User: The target is an Actinomycetota YlxP-like protein.

Target sequence: MFTGILTLDLRLGDVHSLKEKRGVVRPILAEVRRRFEVAVAEVGHLDLHRRSLIGVAVIAADAAHCRHVLEACERWVADRPDVELLSAHQRLVGEEDDE

Starting antibody Fv, numbered sequentially along each chain: VH: EVQLVESGGGLVQPGGSLRLSCAASGFAFEYRKMNWVRQAPGKGLEWVGDINIKNISYTTHYAESVKGRFTISRDDSKNSLYLQMNSLKTEDTAVYYCARGHFGTGGSSRRKYNENPWGQGTTVTVSS VL: DIVMTQTPLSLSVTPGQPASISCKSSQSLVDDDGFTYLNWVLQKPGQSPQRLIYEVSKRDSGVPDRFSGSGSGTDFTLKISRVEAEDVGVYYCMQDLGLPTFGQGTKLEIK

This is the structural model for those sequences.
């Protein structure tokens, strides 16, 4: 069993308040969750209106599937016209020693 | 190719009204904040106002000099931005430009996102 | 409103010589996200404005590397290392940390 974790650091240049930030970030979270069937939440930069750190998690039987899903999530977010992807970090956690 | 084309300028008397349009093409207009900027004859640039996207309830902001007299709107189905100007004054005489997005927003990883296109402008003259 | 003050307001330069334009803001343009919201815009004679520099020092696509921006906080500078005839026009600094405001403009001429 593998757990894939992706963190996406976003810049939100058209946003001047936390209320406006929710209008950009909430649709992104909802679409990523629905489109890719992953766990997703804002996990950092919560007090910054022009920045957001988004966390994504997926569980699968093999590591390749985790990587594929996370790469699809990253690409979809990076292609959005209303954000700038500053960085993305992917990490895999496996259960190897319990077997 | 990204293009912005303003129209609707003309001559109007003080106290009159005029509606400007900006036709957008070559980008996802519905995802971008839009701005109006003006330039009086022989003067510098002055930001007039902006309108945000549907997901931010089309929130608008205005320069103090036009607040209460000008109204910005957009029609995402027509890729169009509008400026309704009421109670016009002689000091509203200017070339009016539409411009995409946040002026200072930009990342180096997305060239199209970082472009800051301006239209060619439309001239409004307010005189007796 | 954030007031932007440019100096000089007019500049006459011999071709091939350097040019420098100063811009000062009434408050810091650094947001708590760590970015600085200062831009330079050029309007060539008879043309619409076009952005040259964003985030203090980043050149837009197609802008020659003889243009460079620098500064921090409230003090900013645009430099042209070797002025060419095509560089004629009016240069504006502009901030969009808050509601956008422009400097008065600096007219660059060739002598």
């Amino acid at each position: 069993m593998f757990t894939g974790i992706l963190t996406l650091d976003l810049r939100l240049g058209d946003v001047h308040s936390l209320k406006e930030k929710r209008g950009v970030v909430r649709p992104i979270l909802a679409e990523v969750r629905r489109r890719f069937e992953v766990a997703v939440a804002e996990v950092g930069h919560l007090d910054l209106h022009r920045r957001s750190l988004i966390g994504v998690a997926v569980i699968a039987a093999d590591a390749a599937h985790c990587r594929h899903v996370l790469e699809a999530c990253e690409r979809w977010v990076a292609d959005r016209p209303d954000v700038e992807l500053l960085s993305a970090h992917q990490r895999l956690v496996g259960e190897e020693d319990d077997e | 190719e990204v293009q912005l084309v303003e129209s609707g300028g003309g001559l109007v008397q003080p106290g009159g009204s005029l509606r400007l349009s900006c036709a957008a093409s070559g980008f996802a207009f519905e995802y971008r904040k839009m701005n109006w900027v003006r330039q009086a004859p022989g003067k510098g640039l002055e930001w007039v106002g902006d309108i945000n996207i549907k997901n931010i309830s089309y929130t608008t902001h205005y320069a103090e000099s036009v607040k209460g007299r000008f109204t910005i709107s957009r029609d995402d189905s027509k890729n169009s931005l509008y400026l309704q100007m009421n109670s016009l004054k002689t000091e509203d005489t200017a070339v009016y430009y539409c411009a995409r997005g946040h002026f200072g927003t930009g990342g180096s990883s997305r060239r199209k996102y970082n472009e800051n296109p301006w239209g060619q402008g439309t001239t409004v003259t307010v005189s007796s | 409103d954030i007031v932007m003050t440019q100096t000089p307001l007019s500049l006459s330069v011999t071709p091939g010589q350097p040019a420098s334009i100063s811009c000062k803001s009434s408050q810091s343009l650094v947001d708590d996200d760590g970015f600085t919201y200062l831009n330079w815009v050029l309007q060539k004679p008879g043309q619409s404005p076009q952005r040259l520099i964003y985030e203090v020092s980043k050149r837009d696509s197609g802008v020659p590397d003889r243009f460079s921006g620098s500064g921090s906080g409230t003090d900013f500078t645009l430099k042209i290392s070797r002025v060419e005839a095509e560089d004629v026009g009016v240069y504006y600094c502009m901030q969009d940390l808050g509601l956008p405001t422009f400097g008065q403009g600096t007219k660059l001429e060739i002598k």

Advisor: Every structure and binding outcome here comes from computation, not experiment.

User: What does heavy Tyr31Trp do in the first trial?

Advisor: The tyrosine rests against target Pro81 and Asp82. Predicted binding is about the same after the replacement, so the starting design remains the incumbent. Tryptophan meets the same residues, and its larger ring seems to add little.

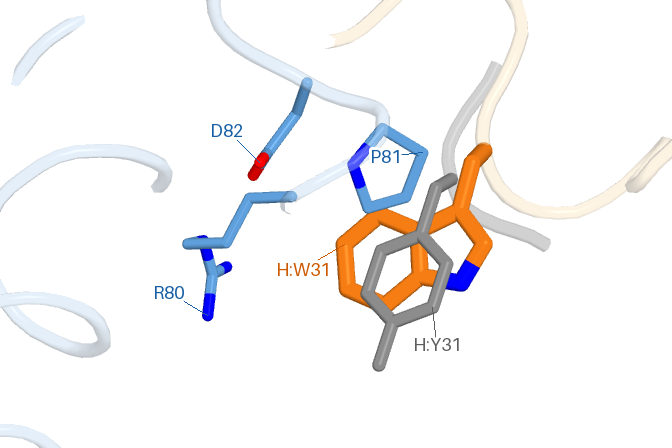
Heavy Tyr31Trp beside target Arg80, Pro81 and Asp82, with the old side chain gray, the new one orange and the target's residues blue. Throughout, dashed lines are the polar contacts of just the one model drawn; the text counts only contacts that most of the models share.

User: And heavy Tyr113Phe?

Advisor: This tyrosine also touches target Pro81. Computed binding hardly moves, and the incumbent stays. Phenylalanine makes no lasting target contact, suggesting the original one is dispensable.

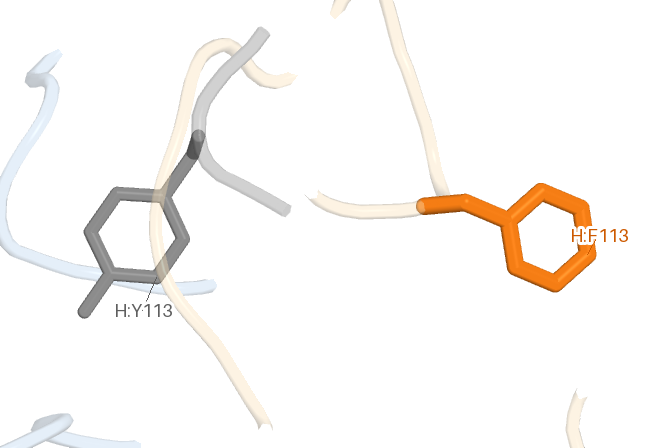
Heavy Tyr113Phe, with the old binder overlaid on the new pose and no target residue near enough to draw.

User: What about light Asp31Leu?

Advisor: The aspartate forms a salt bridge with target Arg50. Predicted binding is stronger with leucine, and this variant becomes the incumbent. Leucine lies against Arg50, while heavy His102 loses contact with target Gly13 and Asp14. Covering the arginine's hydrocarbon portion may be worth more than pairing with its charge.

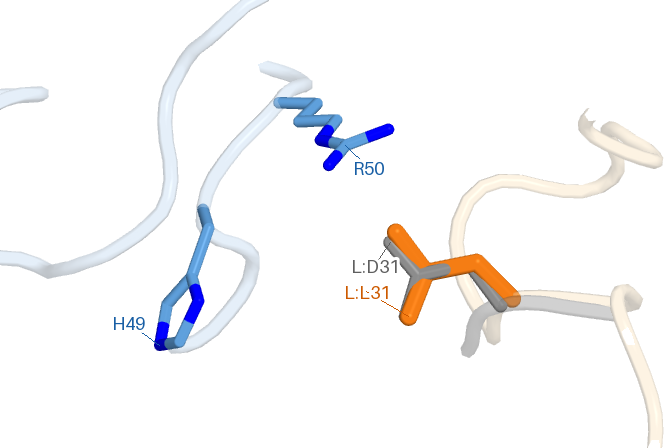
Light Asp31Leu beside target His49 and Arg50.

User: How does heavy Phe103Tyr fare?

Advisor: Phenylalanine contacts target Pro81, Asp82 and Val83. The variant roughly ties in silico and is set aside. Tyrosine sits against target Arg11 and Gly13 instead, apparently an even trade.

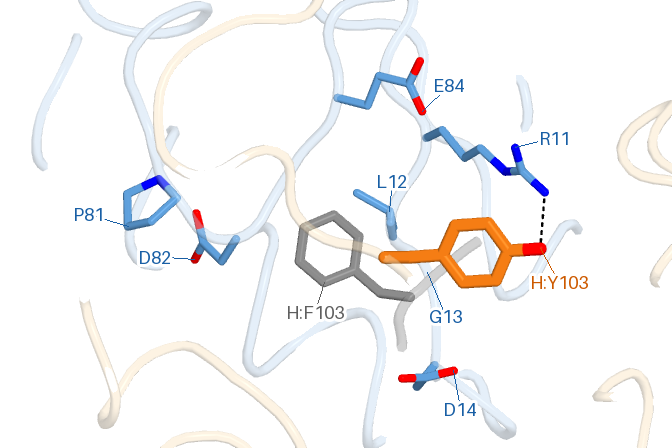
Heavy Phe103Tyr near target Arg11, Gly13, Pro81 and Asp82.

User: And heavy Gly104Asn?

Advisor: Glycine only grazes target Arg11 and Gly13. Computed binding stays level, so glycine remains. Asparagine brushes target Glu84, probably too lightly to help, and light Tyr37 loses a hydrogen bond to target Arg11.

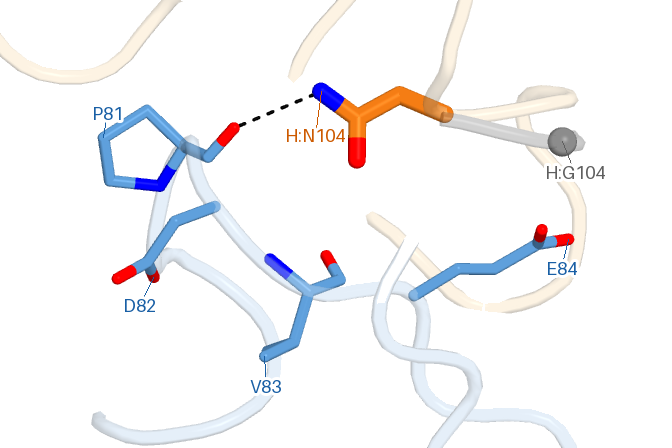
Heavy Gly104Asn near target Pro81 through Glu84, with the old binder overlaid on the new pose.

User: What happens with heavy Ala28Phe?

Advisor: Alanine touches target Pro81. The replacement is computed to be neutral and is not kept. Phenylalanine meets the same proline, and contacts gained elsewhere bring no evident benefit.

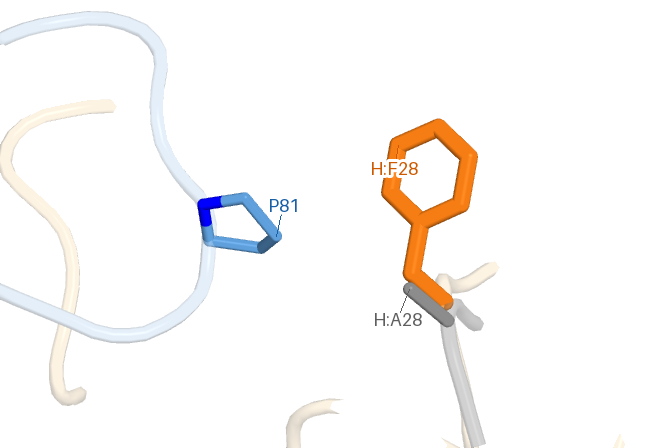
Heavy Ala28Phe beside target Pro81.

User: What about heavy His102Phe/Thr105Gly?

Advisor: The histidine has no persistent target contact in the incumbent, while the threonine hydrogen-bonds to target Arg11. Predicted binding is essentially unchanged, and neither replacement is kept. Phenylalanine finds no steady partner, and glycine skims target Val83 and Glu84. Neither original side chain seems essential in this pose, though opposing effects could cancel.

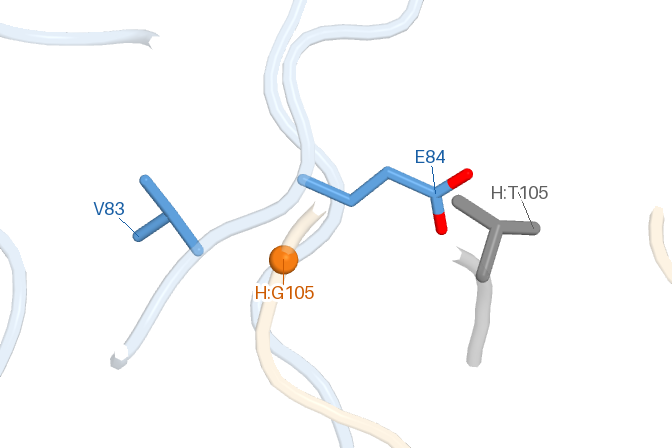
Heavy Thr105Gly near target Val83 and Glu84, with the old binder overlaid on the new pose.

User: And heavy Asn52Arg/Thr105Trp?

Advisor: The asparagine just reaches target Asp14, and the threonine bonds to target Arg11. The pair outperforms the incumbent in silico and takes its place. The pose shifts, with arginine forming salt bridges to target Asp14 and Glu20 and a hydrogen bond to the Asp14 backbone. Tryptophan covers target Arg11, Leu12, Gly13, Asp82, Val83 and Glu84. Charge pairing and added burial could both help, but this trial cannot separate them.

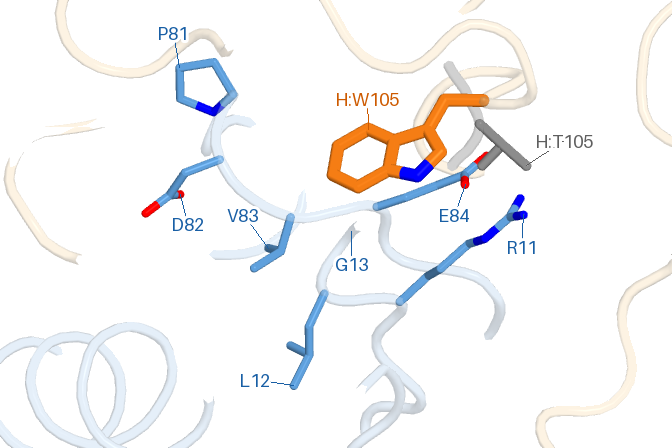
Heavy Thr105Trp among target Arg11 through Gly13 and Pro81 through Glu84.

User: What does heavy Ile53Lys do?

Advisor: Isoleucine makes only glancing contact with target Asp82. Computed binding goes down sharply, so isoleucine stays. Lysine gains a salt bridge to Asp82, but heavy Arg52 loses its bridge to target Glu20, and heavy Arg32 its hydrogen bond to target Pro81. The new charge may unsettle more valuable interactions nearby.

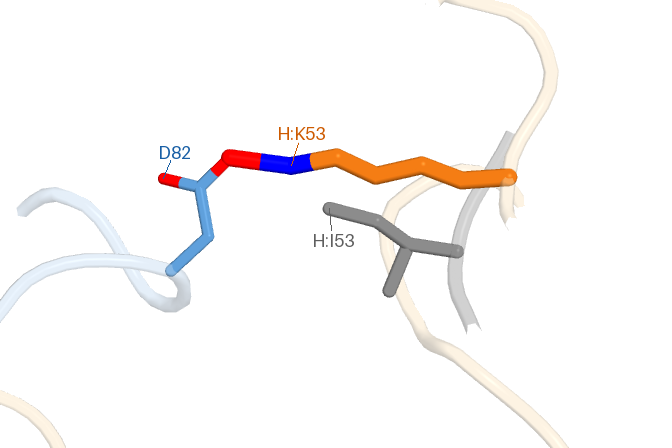
Heavy Ile53Lys beside target Asp82.

User: How about heavy Gly104Val?

Advisor: The glycine backbone now hydrogen-bonds to target Arg11. Valine is computed to be unfavorable and is dropped. It holds no stable target contact, and heavy Trp105 loses touch with target Leu12. Since asparagine is tolerated in the earlier pose, the trouble may be valine's branched shape or tighter demands on the loop in this pose.

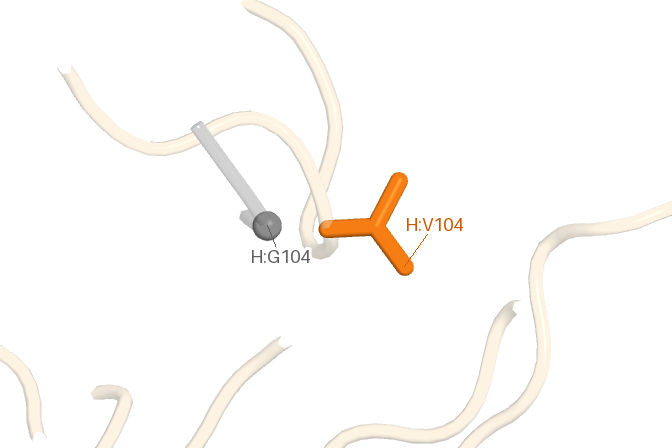
Heavy Gly104Val, with no target residue near enough to draw.

User: And heavy Arg32Met?

Advisor: Arginine lies against target Pro81 and hydrogen-bonds to its backbone. Predicted binding is weaker with methionine, so the incumbent stands. Methionine keeps the contact but cannot donate that bond, and the backbones of heavy Gly106 and Gly107 lose their bonds to target Glu84. Arginine may help hold the neighboring loop in place.

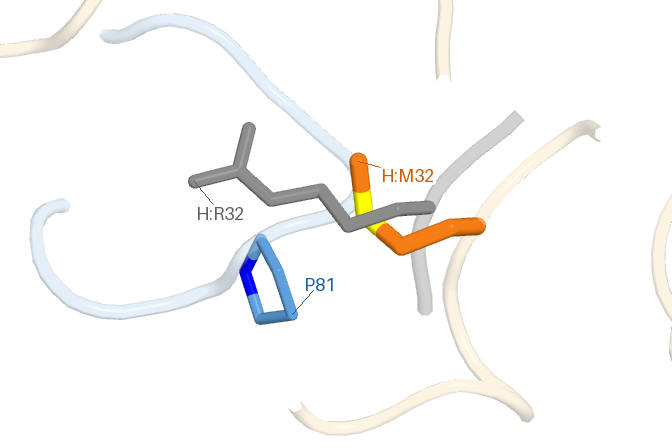
Heavy Arg32Met beside target Pro81.

User: What happens with heavy Arg52Tyr?

Advisor: This arginine pairs with target Asp14 and Glu20. The variant underperforms by a wide margin in silico, and arginine stays. Tyrosine leans on Glu20, but the salt bridges and the bond to the Asp14 backbone are gone. This acidic patch appears to prefer a positive charge.

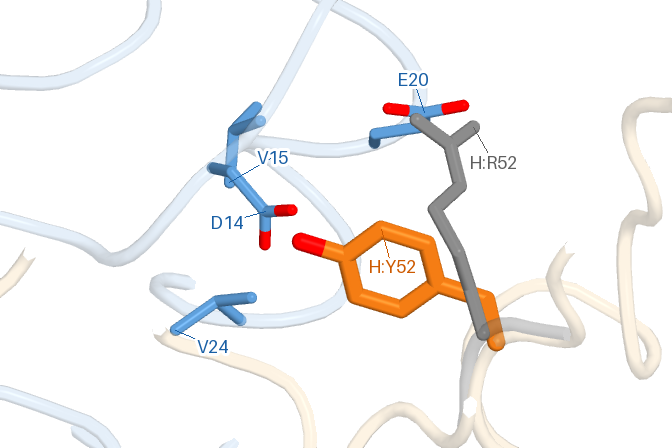
Heavy Arg52Tyr near target Asp14, Val15, Glu20 and Val24, with the old binder overlaid on the new pose.

User: And heavy Asn55Gly?

Advisor: Asparagine skirts target Gly23, Pro27 and Asp82. Computed binding holds steady, leaving the incumbent in place. Glycine merely brushes target Gly23, so this side chain probably contributes little.

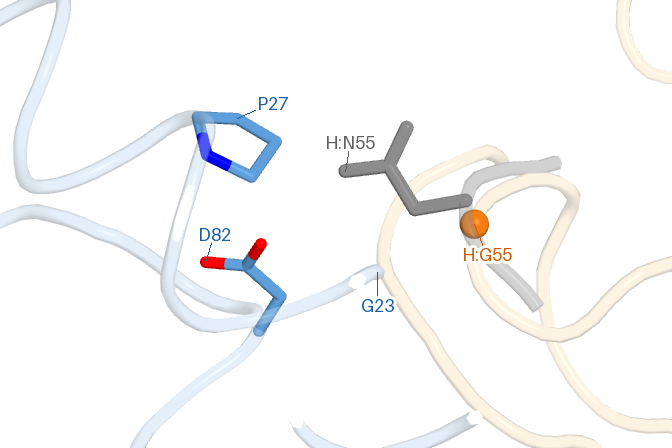
Heavy Asn55Gly near target Gly23, Pro27 and Asp82.

User: What does heavy Trp105Leu do?

Advisor: Tryptophan spans target Arg11 through Gly13 and Asp82 through Glu84. Computed binding goes up, making this variant the incumbent. Leucine reaches the same residues. Heavy Arg32 trades its bond to target Pro81 for a salt bridge with target Asp82, which also gains a hydrogen bond from the heavy Lys33 backbone. The smaller side chain may fill the site while letting its neighbors settle better.

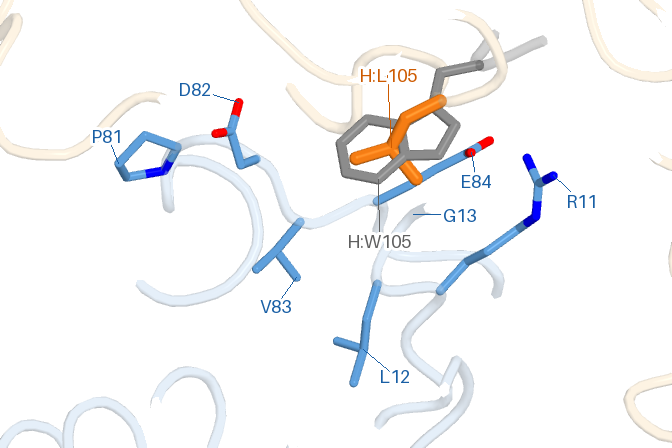
Heavy Trp105Leu among target Arg11 through Gly13 and Pro81 through Glu84.

User: How does heavy Leu105Phe/Ser108Lys fare?

Advisor: Leucine occupies that site, while serine touches target Ala78 and Leu85 and hydrogen-bonds to the backbone of target Val83 and Leu85. Predicted binding is far weaker, and both replacements are dropped. Phenylalanine keeps leucine's contacts except target Glu84. Lysine bonds to the backbone of target Ala78, Arg80 and Val83 but loses Leu85. A poorer fit along that strand is plausible, though neither replacement can be blamed alone.

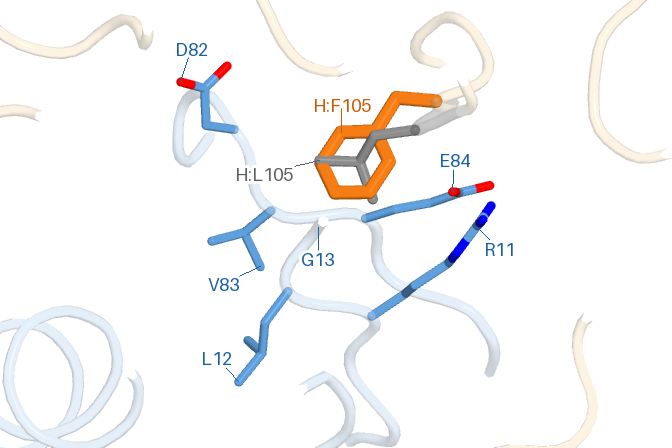
Heavy Leu105Phe among target Arg11 through Gly13 and Asp82 through Glu84.

User: And heavy Leu105Ala?

Advisor: Leucine bridges the target segments around Leu12 and Val83. Alanine is computed to be strongly unfavorable, so leucine stays. The methyl group scarcely reaches target Arg11 and Gly13, and heavy His102 and Gly104 lose hydrogen bonds to the target. Alanine probably leaves the site underfilled.

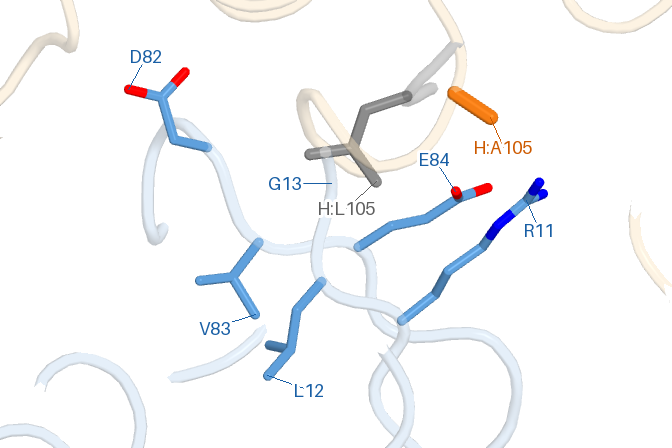
Heavy Leu105Ala among target Arg11 through Gly13 and Asp82 through Glu84.

User: Which design ranks highest overall?

Advisor: The one carrying light Asp31Leu and heavy Asn52Arg/Thr105Leu. Its predicted binding is far stronger than the starting design's, and its interface is modelled with confidence.

Its sequence: VH: EVQLVESGGGLVQPGGSLRLSCAASGFAFEYRKMNWVRQAPGKGLEWVGDIRIKNISYTTHYAESVKGRFTISRDDSKNSLYLQMNSLKTEDTAVYYCARGHFGLGGSSRRKYNENPWGQGTTVTVSS VL: DIVMTQTPLSLSVTPGQPASISCKSSQSLVLDDGFTYLNWVLQKPGQSPQRLIYEVSKRDSGVPDRFSGSGSGTDFTLKISRVEAEDVGVYYCMQDLGLPTFGQGTKLEIK

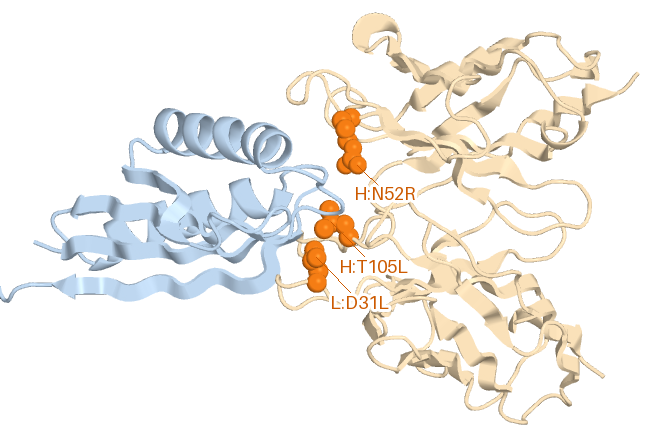
The final complex, with the target pale blue, the binder pale orange and side chains that differ from the start as orange spheres.

User: What does this target want from a binder?

Advisor: The predictions favor a medium-sized hydrophobic side chain at heavy position 105, between the target segments around Leu12 and Val83, with leucine the best of those tried. They favor arginine at heavy 52, facing target Asp14 and Glu20, and at heavy 32, beside target Pro81 and Asp82. At light 31, they prefer leucine to aspartate against target Arg50. They also support keeping heavy Gly104 and, less certainly, heavy Ser108, which bonds to the target's strand backbone.

Larger side chains at heavy 28 and 31 bring no computed gain. The changes to avoid, by these predictions, are alanine at heavy 105, valine at heavy 104, the heavy Leu105Phe/Ser108Lys pair, giving up either of those arginines, and lysine at heavy 53, despite the salt bridge it makes.